A tryptophan set in a strand, its broad ring available to a partner, is the landmark of this site on the target, a GIY-YIG nuclease family protein.

Target sequence: MSRDFGFVFVLHCPIMPGVYLLGWSHGSPHKVAEELSSSPAAPHDYEVAYYAEVEEPEVYLGRIEEMFSESRFSPDRSFFCSKLIDLITAIEGDGEAWSTWDSDMAVEARNPGQVDRRNPLWFEQPLHSPGYLERLRRGRE

Starting minibinder, 67 residues: MPTNEEKIEILNKGRHPHSRITEIEIEGDYVYLVINFDDDPDDPHIVRIKDKDKLYQRIKEIEELLQ

In silico complex, binder last:
Amino acid sequence: MSRDFGFVFVLHCPIMPGVYLLGWSHGSPHKVAEELSSSPAAPHDYEVAYYAEVEEPEVYLGRIEEMFSESRFSPDRSFFCSKLIDLITAIEGDGEAWSTWDSDMAVEARNPGQVDRRNPLWFEQPLHSPGYLERLRRGRE
Amino acid sequence: MPTNEEKIEILNKGRHPHSRITEIEIEGDYVYLVINFDDDPDDPHIVRIKDKDKLYQRIKEIEELLQ
């Protein structure tokens, strides 16, 4: 049985709202977004909206793309016109996602109107761990 | 129970070499991992496992494969 884990990711370009690029990588999804953004053909930077670590990421991506085939812009491209929450829910599956990374956009998509970091009550919501945020701040400064 | 360092060592043996776990924190039912990518070594990322039993299950699977 294969033990090949990797990342299935969702990229977003801010000037293309409601359109997402799906891909997979054993390396950093943020690096993929950076490389796509460096092309002079890119109209704006791509950003990582979400990624999940899954078993057999290339095969798994194919299953996700098939689920969303009616939302696909072009049959030979990995761009999808869909709601972010629908993509996230499908990629997470019934426990297939081992670990996940959410952008602020993904956190908002999971809990609309509950994740406003300028709202003084958002940090008391179950969506964020204060210890996680504090560790991130200490570990990255 | 293995130490966090032992968990990291086991988990990394079962991973593709492009990403390495360098830190682990269990907080309630959630697990937070710091992942370093060899193609982005200066930008570690924190990912989350929503159910800590998935962490323990993965460790057990890797240990069984390595026997």

Every structure and effect described here comes from computation, and none from measurement. At the start, binder Leu11, Leu33, Ile49 and Arg58 surround that tryptophan, target Trp98. Binder Phe37 rests against target Phe7 and Gly27 to Pro29, while the binder's third strand pairs its backbone with target Thr100. Each step mutates the binder's running best, initially this design.

## Step 1: positions 14 and 55

Does p.Gly14His/p.Leu55Phe do anything to binding at all? Yes, it greatly weakens predicted binding. Binder His14, in the first helix, only grazes target Phe5. In the second helix, Phe55 meets target Trp98 more fully than leucine does, but binder Lys54 loses its backbone hydrogen bond to that tryptophan. The added bulk may disturb the fit.

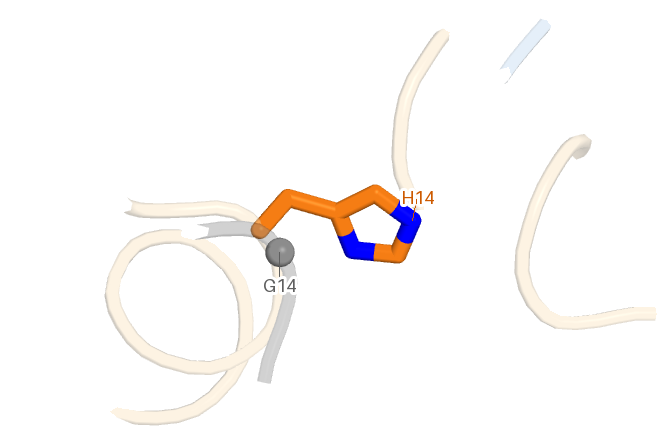
Binder p.Gly14His, old side chain gray and new orange; target residues, blue in close-ups, are too distant to appear here. Each close-up shows one of several predicted models, with close polar atoms joined by dashes; only those that persist from model to model count as bonds in the text.

## Step 2: positions 16 and 35

Would p.His16Thr/p.Ile35Trp bind any differently from the running best? Yes, far more weakly in the prediction, with no reliable placement on the target. The binder gives up a loop histidine lying against target His26 and gains a bulky second-strand ring where isoleucine skims target Phe7 and Glu53. Either could be responsible.

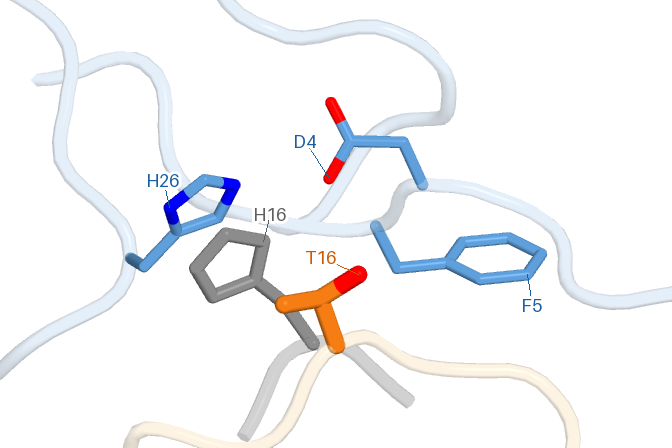
Binder p.His16Thr with target Asp4, Phe5 and His26.

## Step 3: positions 25 and 49

How does p.Glu25Ala/p.Ile49Trp look for binding? Poor; predicted binding deteriorates sharply, and the binder's position becomes uncertain. Binder Glu25 has no consistent partner, whereas Ile49 fits against target Trp98 and Ser99, so crowding by the new tryptophan is the likelier cause.

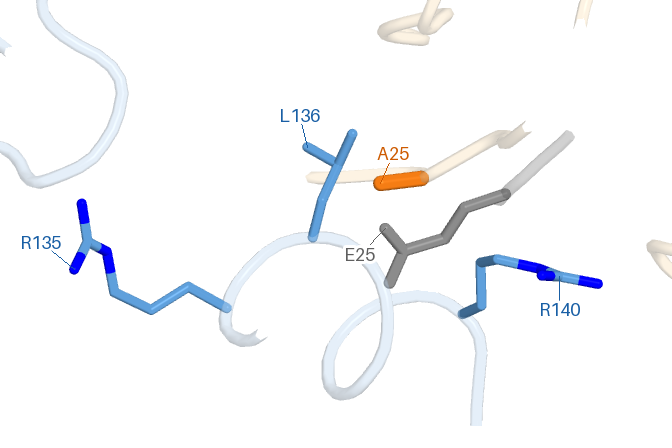
Binder p.Glu25Ala with target Arg135, Leu136 and Arg140.

## Step 4: positions 40, 46 and 49

Does p.Asp40Ser/p.Ile46Leu/p.Ile49Phe affect binding? Yes, modelled binding is much weaker. Binder Ser40 stays peripheral and Leu46 adds target Leu133, but Phe49 loses target Ser99. The binder shifts, taking its Leu11 and Leu33 off target Trp98 and breaking its Lys50 salt bridge to target Glu92. Again, a ring at binder position 49 may fit badly.

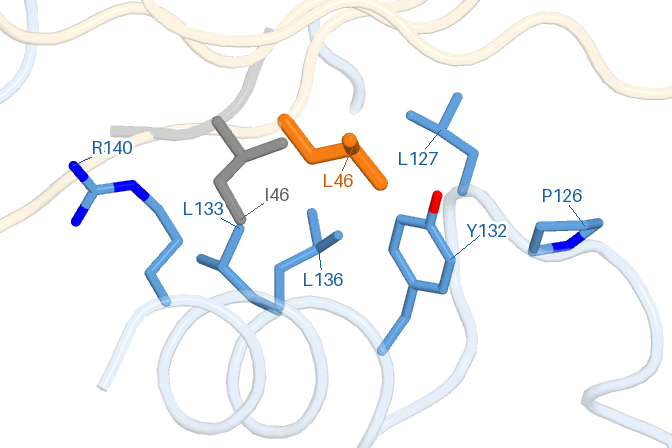
Binder p.Ile46Leu with target residues including Tyr132, Leu133 and Leu136.

## Step 5: positions 32 and 37

Would p.Tyr32Lys/p.Phe37Ile change how tightly the binder holds? Yes, it is predicted to hold far more weakly, and no dependable arrangement emerges. Two second-strand rings disappear: binder Tyr32 from beside target Tyr132, and binder Phe37 from beside target Phe7. Branched isoleucine probably substitutes poorly for a flat ring, though the mutations are not separated.

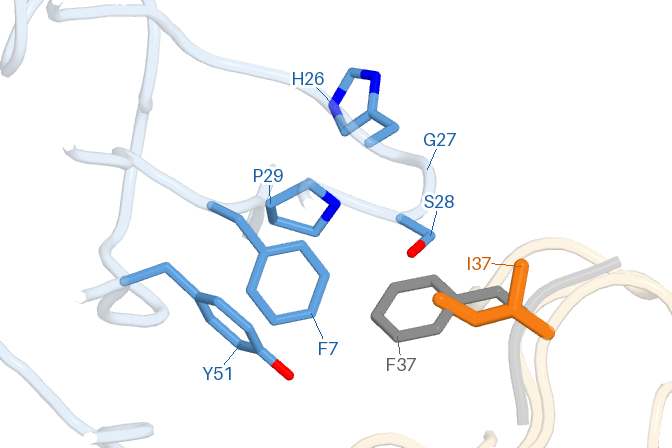
Binder p.Phe37Ile, overlaid on the earlier pose, with target Phe7, His26 to Pro29 and Tyr51.

## Step 6: positions 35 and 46

What is the outlook for p.Ile35Arg/p.Ile46Glu? Poor; computed binding falls steeply. Binder Arg35 forms a salt bridge with target Glu53, and binder Glu46 forms one with target Arg135 while hydrogen bonding to target His128 and Ser129. However, the binder moves, losing its bridge to target Glu92 and its hydrogen bond to target Trp98. The new pairs may not repay the cost of taking charges out of water.

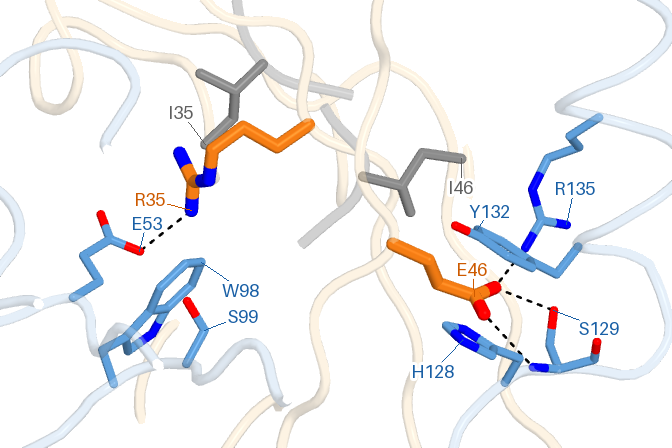
Binder p.Ile35Arg/p.Ile46Glu with target residues including Glu53, His128, Ser129 and Arg135.

## Step 7: positions 33, 34 and 47

Does p.Leu33Asn/p.Val34Asp/p.Val47Tyr matter for binding? Yes, it severely weakens predicted binding and leaves the docking unresolved. Polar residues replace binder Leu33, a partner of target Trp98, and its hydrophobic neighbor, possibly destabilizing the second strand. Tyrosine may also overfill binder Val47's place against target Tyr51 and Ser99.

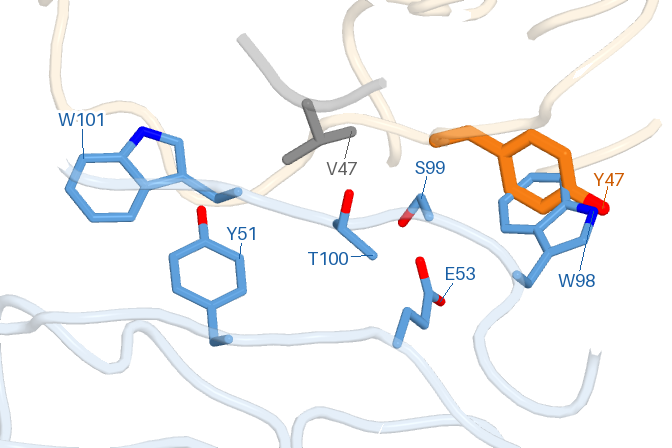
Binder p.Val47Tyr, overlaid on the earlier pose, with target Tyr51, Glu53 and Trp98 to Trp101.

## Step 8: positions 33 and 40

Would p.Leu33Trp/p.Asp40His bind any differently? Yes, much more weakly, as modelled. Binder His40 gains a hydrogen bond to target Glu34, but binder Trp33 lies against target Ser99 instead of Trp98. Binder Leu11 and Ile49 also leave Trp98, suggesting that gains in the loop cannot offset a disrupted hydrophobic cluster.

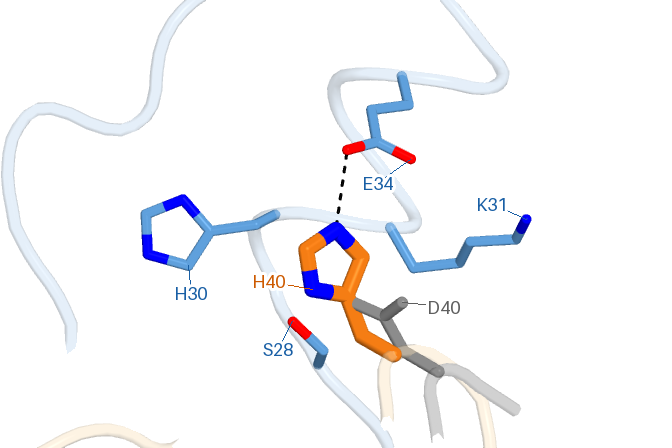
Binder p.Asp40His with target Ser28, His30, Lys31 and Glu34.

## Step 9: positions 32, 34 and 58

How does p.Tyr32Met/p.Val34Leu/p.Arg58Glu look? Unremarkable, with predicted binding about unchanged, so it is not kept. Binder Glu58 removes a likely repulsion from target Arg3 and retains target Trp98, but loses target Phe5. Binder Met32 gives up target Tyr132, and binder Leu34 stays outside the interface. Gains and losses may cancel.

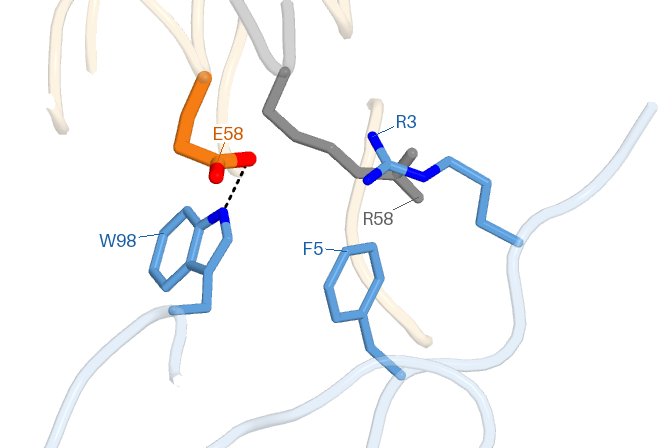
Binder p.Arg58Glu with target Arg3, Phe5 and Trp98.

## Step 10: positions 37 and 47

Does p.Phe37Leu/p.Val47Asn do anything to binding? Yes, it weakens computed binding greatly. Binder Leu37 keeps target Ser28 but loses Phe7, Gly27 and Pro29, and binder Asp39 loses its hydrogen bond to the target Ser28 backbone. Binder Asn47 does hydrogen bond to target Tyr51, apparently without compensating for the missing ring.

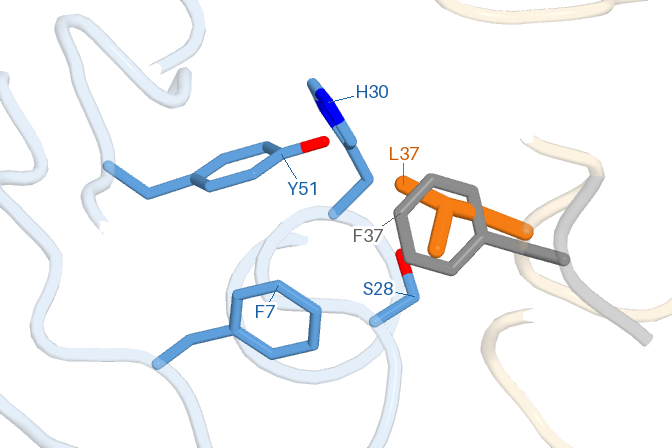
Binder p.Phe37Leu, the old binder overlaid on the new pose, with target Phe7, Ser28, His30 and Tyr51.

## Step 11: positions 45 and 48

Would p.His45Asp/p.Arg48Lys bind any differently from the running best? Yes, more strongly by prediction, and it becomes the running best. Where binder His45 simply rests against target His30, Asp45 hydrogen bonds to target His30 and Tyr51 and contacts Trp101. Binder Lys48 preserves the backbone pairing with target Thr100, while binder Val47 and Lys54 gain target Trp101 and Gly95, respectively. A short carboxylate accepting bonds from neighboring donors plausibly explains the gain, although neither mutation is tested alone.

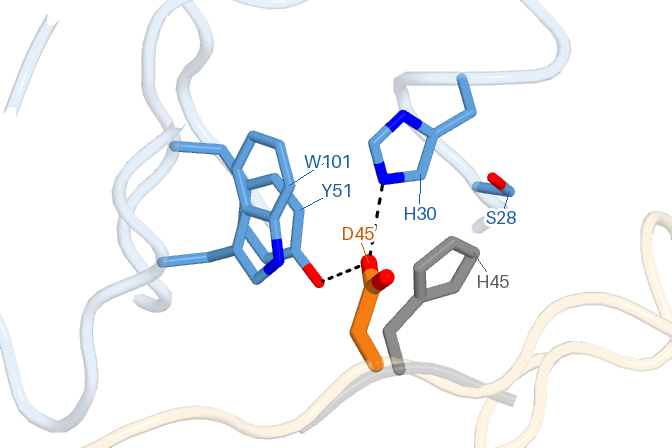
Binder p.His45Asp with target Ser28, His30, Tyr51 and Trp101.

## Step 12: positions 25 and 54

How does p.Glu25Lys/p.Lys54Phe look for binding? Poor; modelled binding deteriorates badly. Binder Phe54 touches target Gly95 and Trp98, but its ring cannot replace lysine's hydrogen bonds to the target backbone at Gly95 and Ala97. The binder also repositions, its residue 25 moving from target Leu133 to Trp122. The lysine at 54 may be an anchor.

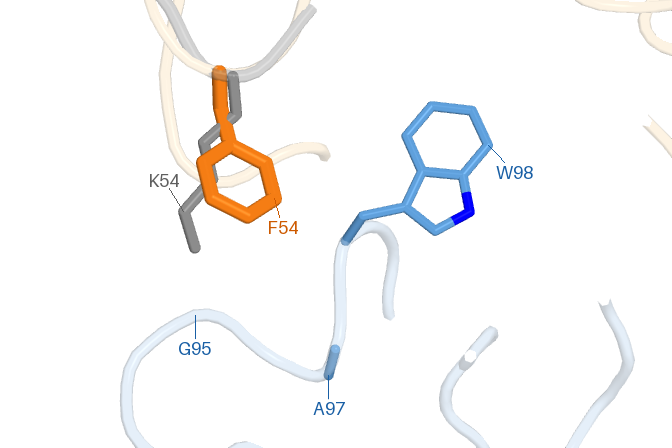
Binder p.Lys54Phe, the old binder overlaid on the new pose, with target Gly95, Ala97 and Trp98.

## Step 13: positions 21 and 39

Does p.Ile21Ser/p.Asp39Ile have any effect? Yes, predicted binding is far weaker, with no trustworthy pose. An isoleucine side chain cannot reproduce binder Asp39's hydrogen bond to target Ser28. Binder Ile21 only brushes target Trp98, so any harm from serine may come through the binder's own fold.

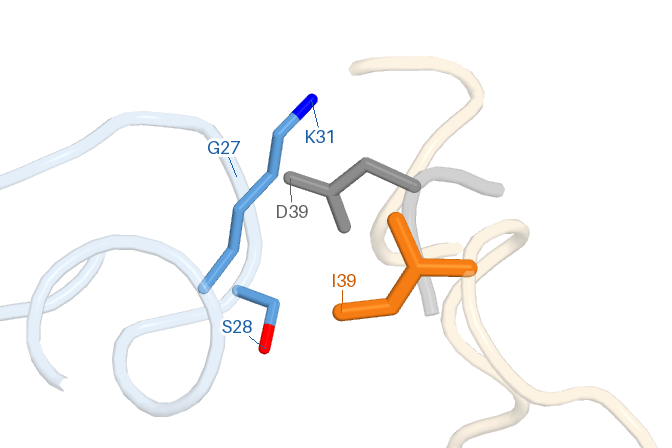
Binder p.Asp39Ile with target Gly27, Ser28 and Lys31.

## Step 14: positions 14 and 32

Would p.Gly14Ala/p.Tyr32His alter binding? Yes, it is expected to bind far more weakly, and its placement is uncertain. Both original residues hardly reach the target in the running best, so contacts do not explain this. Together with step 1, it hints that binder position 14 needs glycine's small size or backbone freedom.

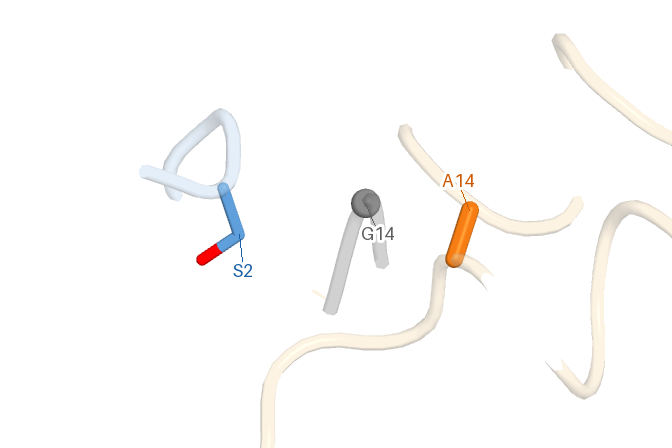
Binder p.Gly14Ala, overlaid on the earlier pose, with target Ser2.

## Step 15: positions 27, 39 and 49

How does p.Glu27Met/p.Asp39Asn/p.Ile49Leu fare? Poorly; predicted binding declines. Binder Met27 gains target Pro126, and binder Leu49 retains target Trp98 and Ser99. Binder Asn39, however, lets go of target Ser28 and Lys31, suggesting that aspartate's negative charge helps hold this loop in place.

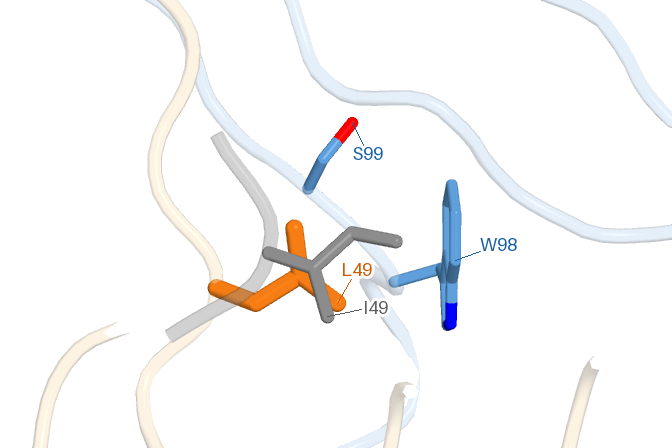
Binder p.Ile49Leu with target Trp98 and Ser99.

## Step 16: positions 21, 27 and 48

Does p.Ile21Thr/p.Glu27Tyr/p.Lys48Leu do anything to binding at all? Not really, it is predicted to be neutral and is not carried forward. Binder Thr21 and Tyr27 have no lasting target partners. Binder Leu48 adds target Leu127 and keeps the bond to target Thr100, which joins backbones and so can tolerate different side chains.

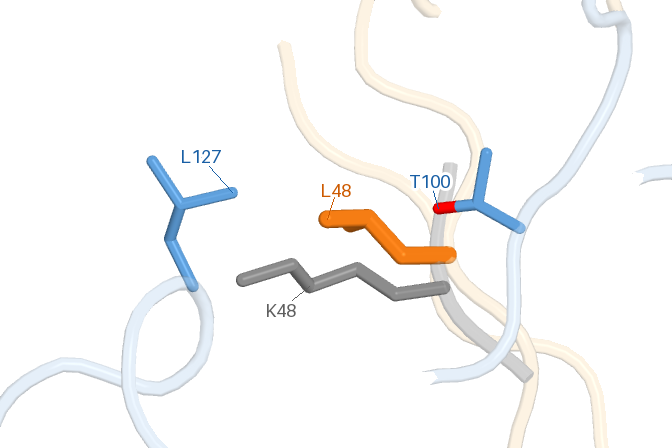
Binder p.Lys48Leu with target Thr100 and Leu127.

## Step 17: positions 25 and 37

Would p.Glu25Asp/p.Phe37Tyr bind any differently? No, essentially no differently in the prediction, so the running best stands. Binder Tyr37 preserves phenylalanine's contacts and adds a hydrogen bond to target Tyr51, while the shorter binder Asp25 loses target Leu133. Set beside the isoleucine and leucine variants, this suggests that the aromatic ring is what counts.

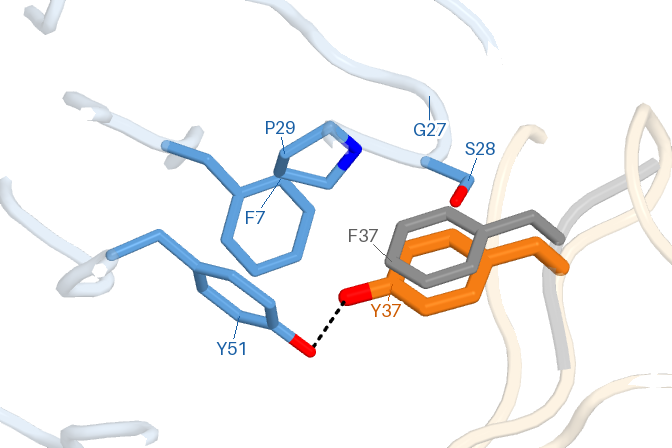
Binder p.Phe37Tyr with target Phe7, Gly27, Ser28, Pro29 and Tyr51.

## Step 18: positions 15, 18 and 43

How does p.Arg15His/p.His18Tyr/p.Asp43Arg look for binding? Promising: predicted binding improves, making this the running best. Binder His15 trades a salt bridge with target Glu53 for a hydrogen bond and nestles against target Phe5 and Trp98. Binder Tyr18 stays beside target His26. Unlike the unengaged aspartate, binder Arg43 reaches from its loop to target His30 and forms a salt bridge with target Glu34. Either new packing or charge pairing could contribute. Binder Lys54 loses its backbone bond to target Trp98, so that bond appears dispensable.

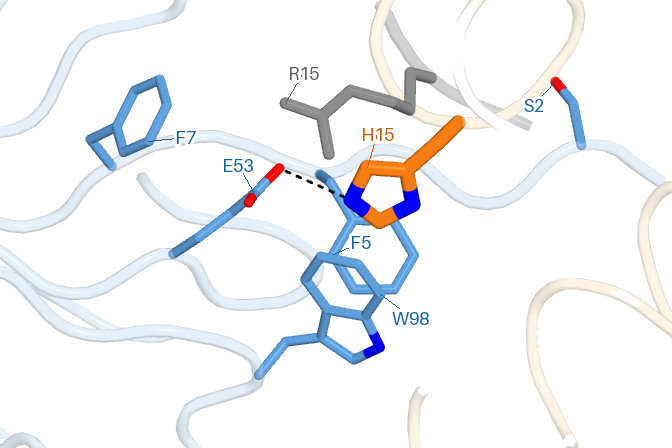
Binder p.Arg15His with target Ser2, Phe5, Phe7, Glu53 and Trp98.

## What this target wants

The overall best design combines steps 11 and 18, carrying p.Arg15His/p.His18Tyr/p.Asp43Arg/p.His45Asp/p.Arg48Lys. Its predicted binding is far better than the starting design's, and its interface is modelled with confidence.

Final sequence: MPTNEEKIEILNKGHHPYSRITEIEIEGDYVYLVINFDDDPDRPDIVKIKDKDKLYQRIKEIEELLQ

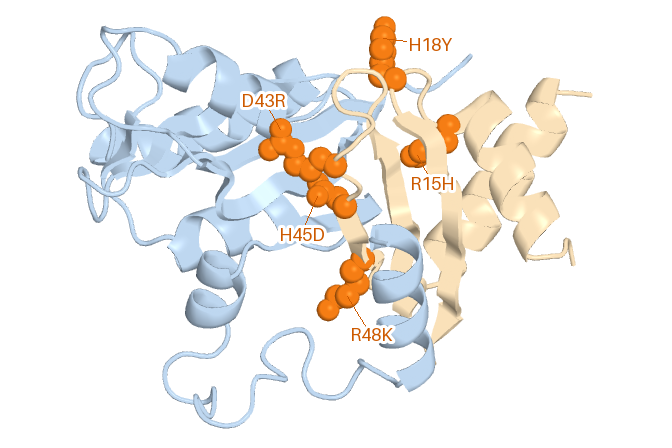
The whole final complex, target pale blue and binder pale orange, with side chains that differ from the start as orange spheres.

Because mutations always come in groups, preferences at single positions are inferences. The predictions favor surrounding target Trp98 with medium-sized aliphatic residues at binder positions 33, 49 and 55, joined by binder His15. They favor phenylalanine or tyrosine at binder position 37, against target Phe7 and Gly27 to Pro29. In the binder's third strand they favor compact Val47, with backbone pairing from the more tolerant position 48 to target Thr100.

Around this center, the predictions favor well-matched polar groups: binder Asp39 at target Ser28, binder Asp45 at target His30 and Tyr51, binder Arg43 at target Glu34, and binder Lys54 at the backbone of target Gly95 and Ala97. They disfavor binders that put large rings at 33, 47 or 49, remove the ring at 37, or replace Gly14, Asp39 or Lys54. Above all, they favor adding contacts while the binder stays seated, since new bonds that come with a shifted pose do not pay off here.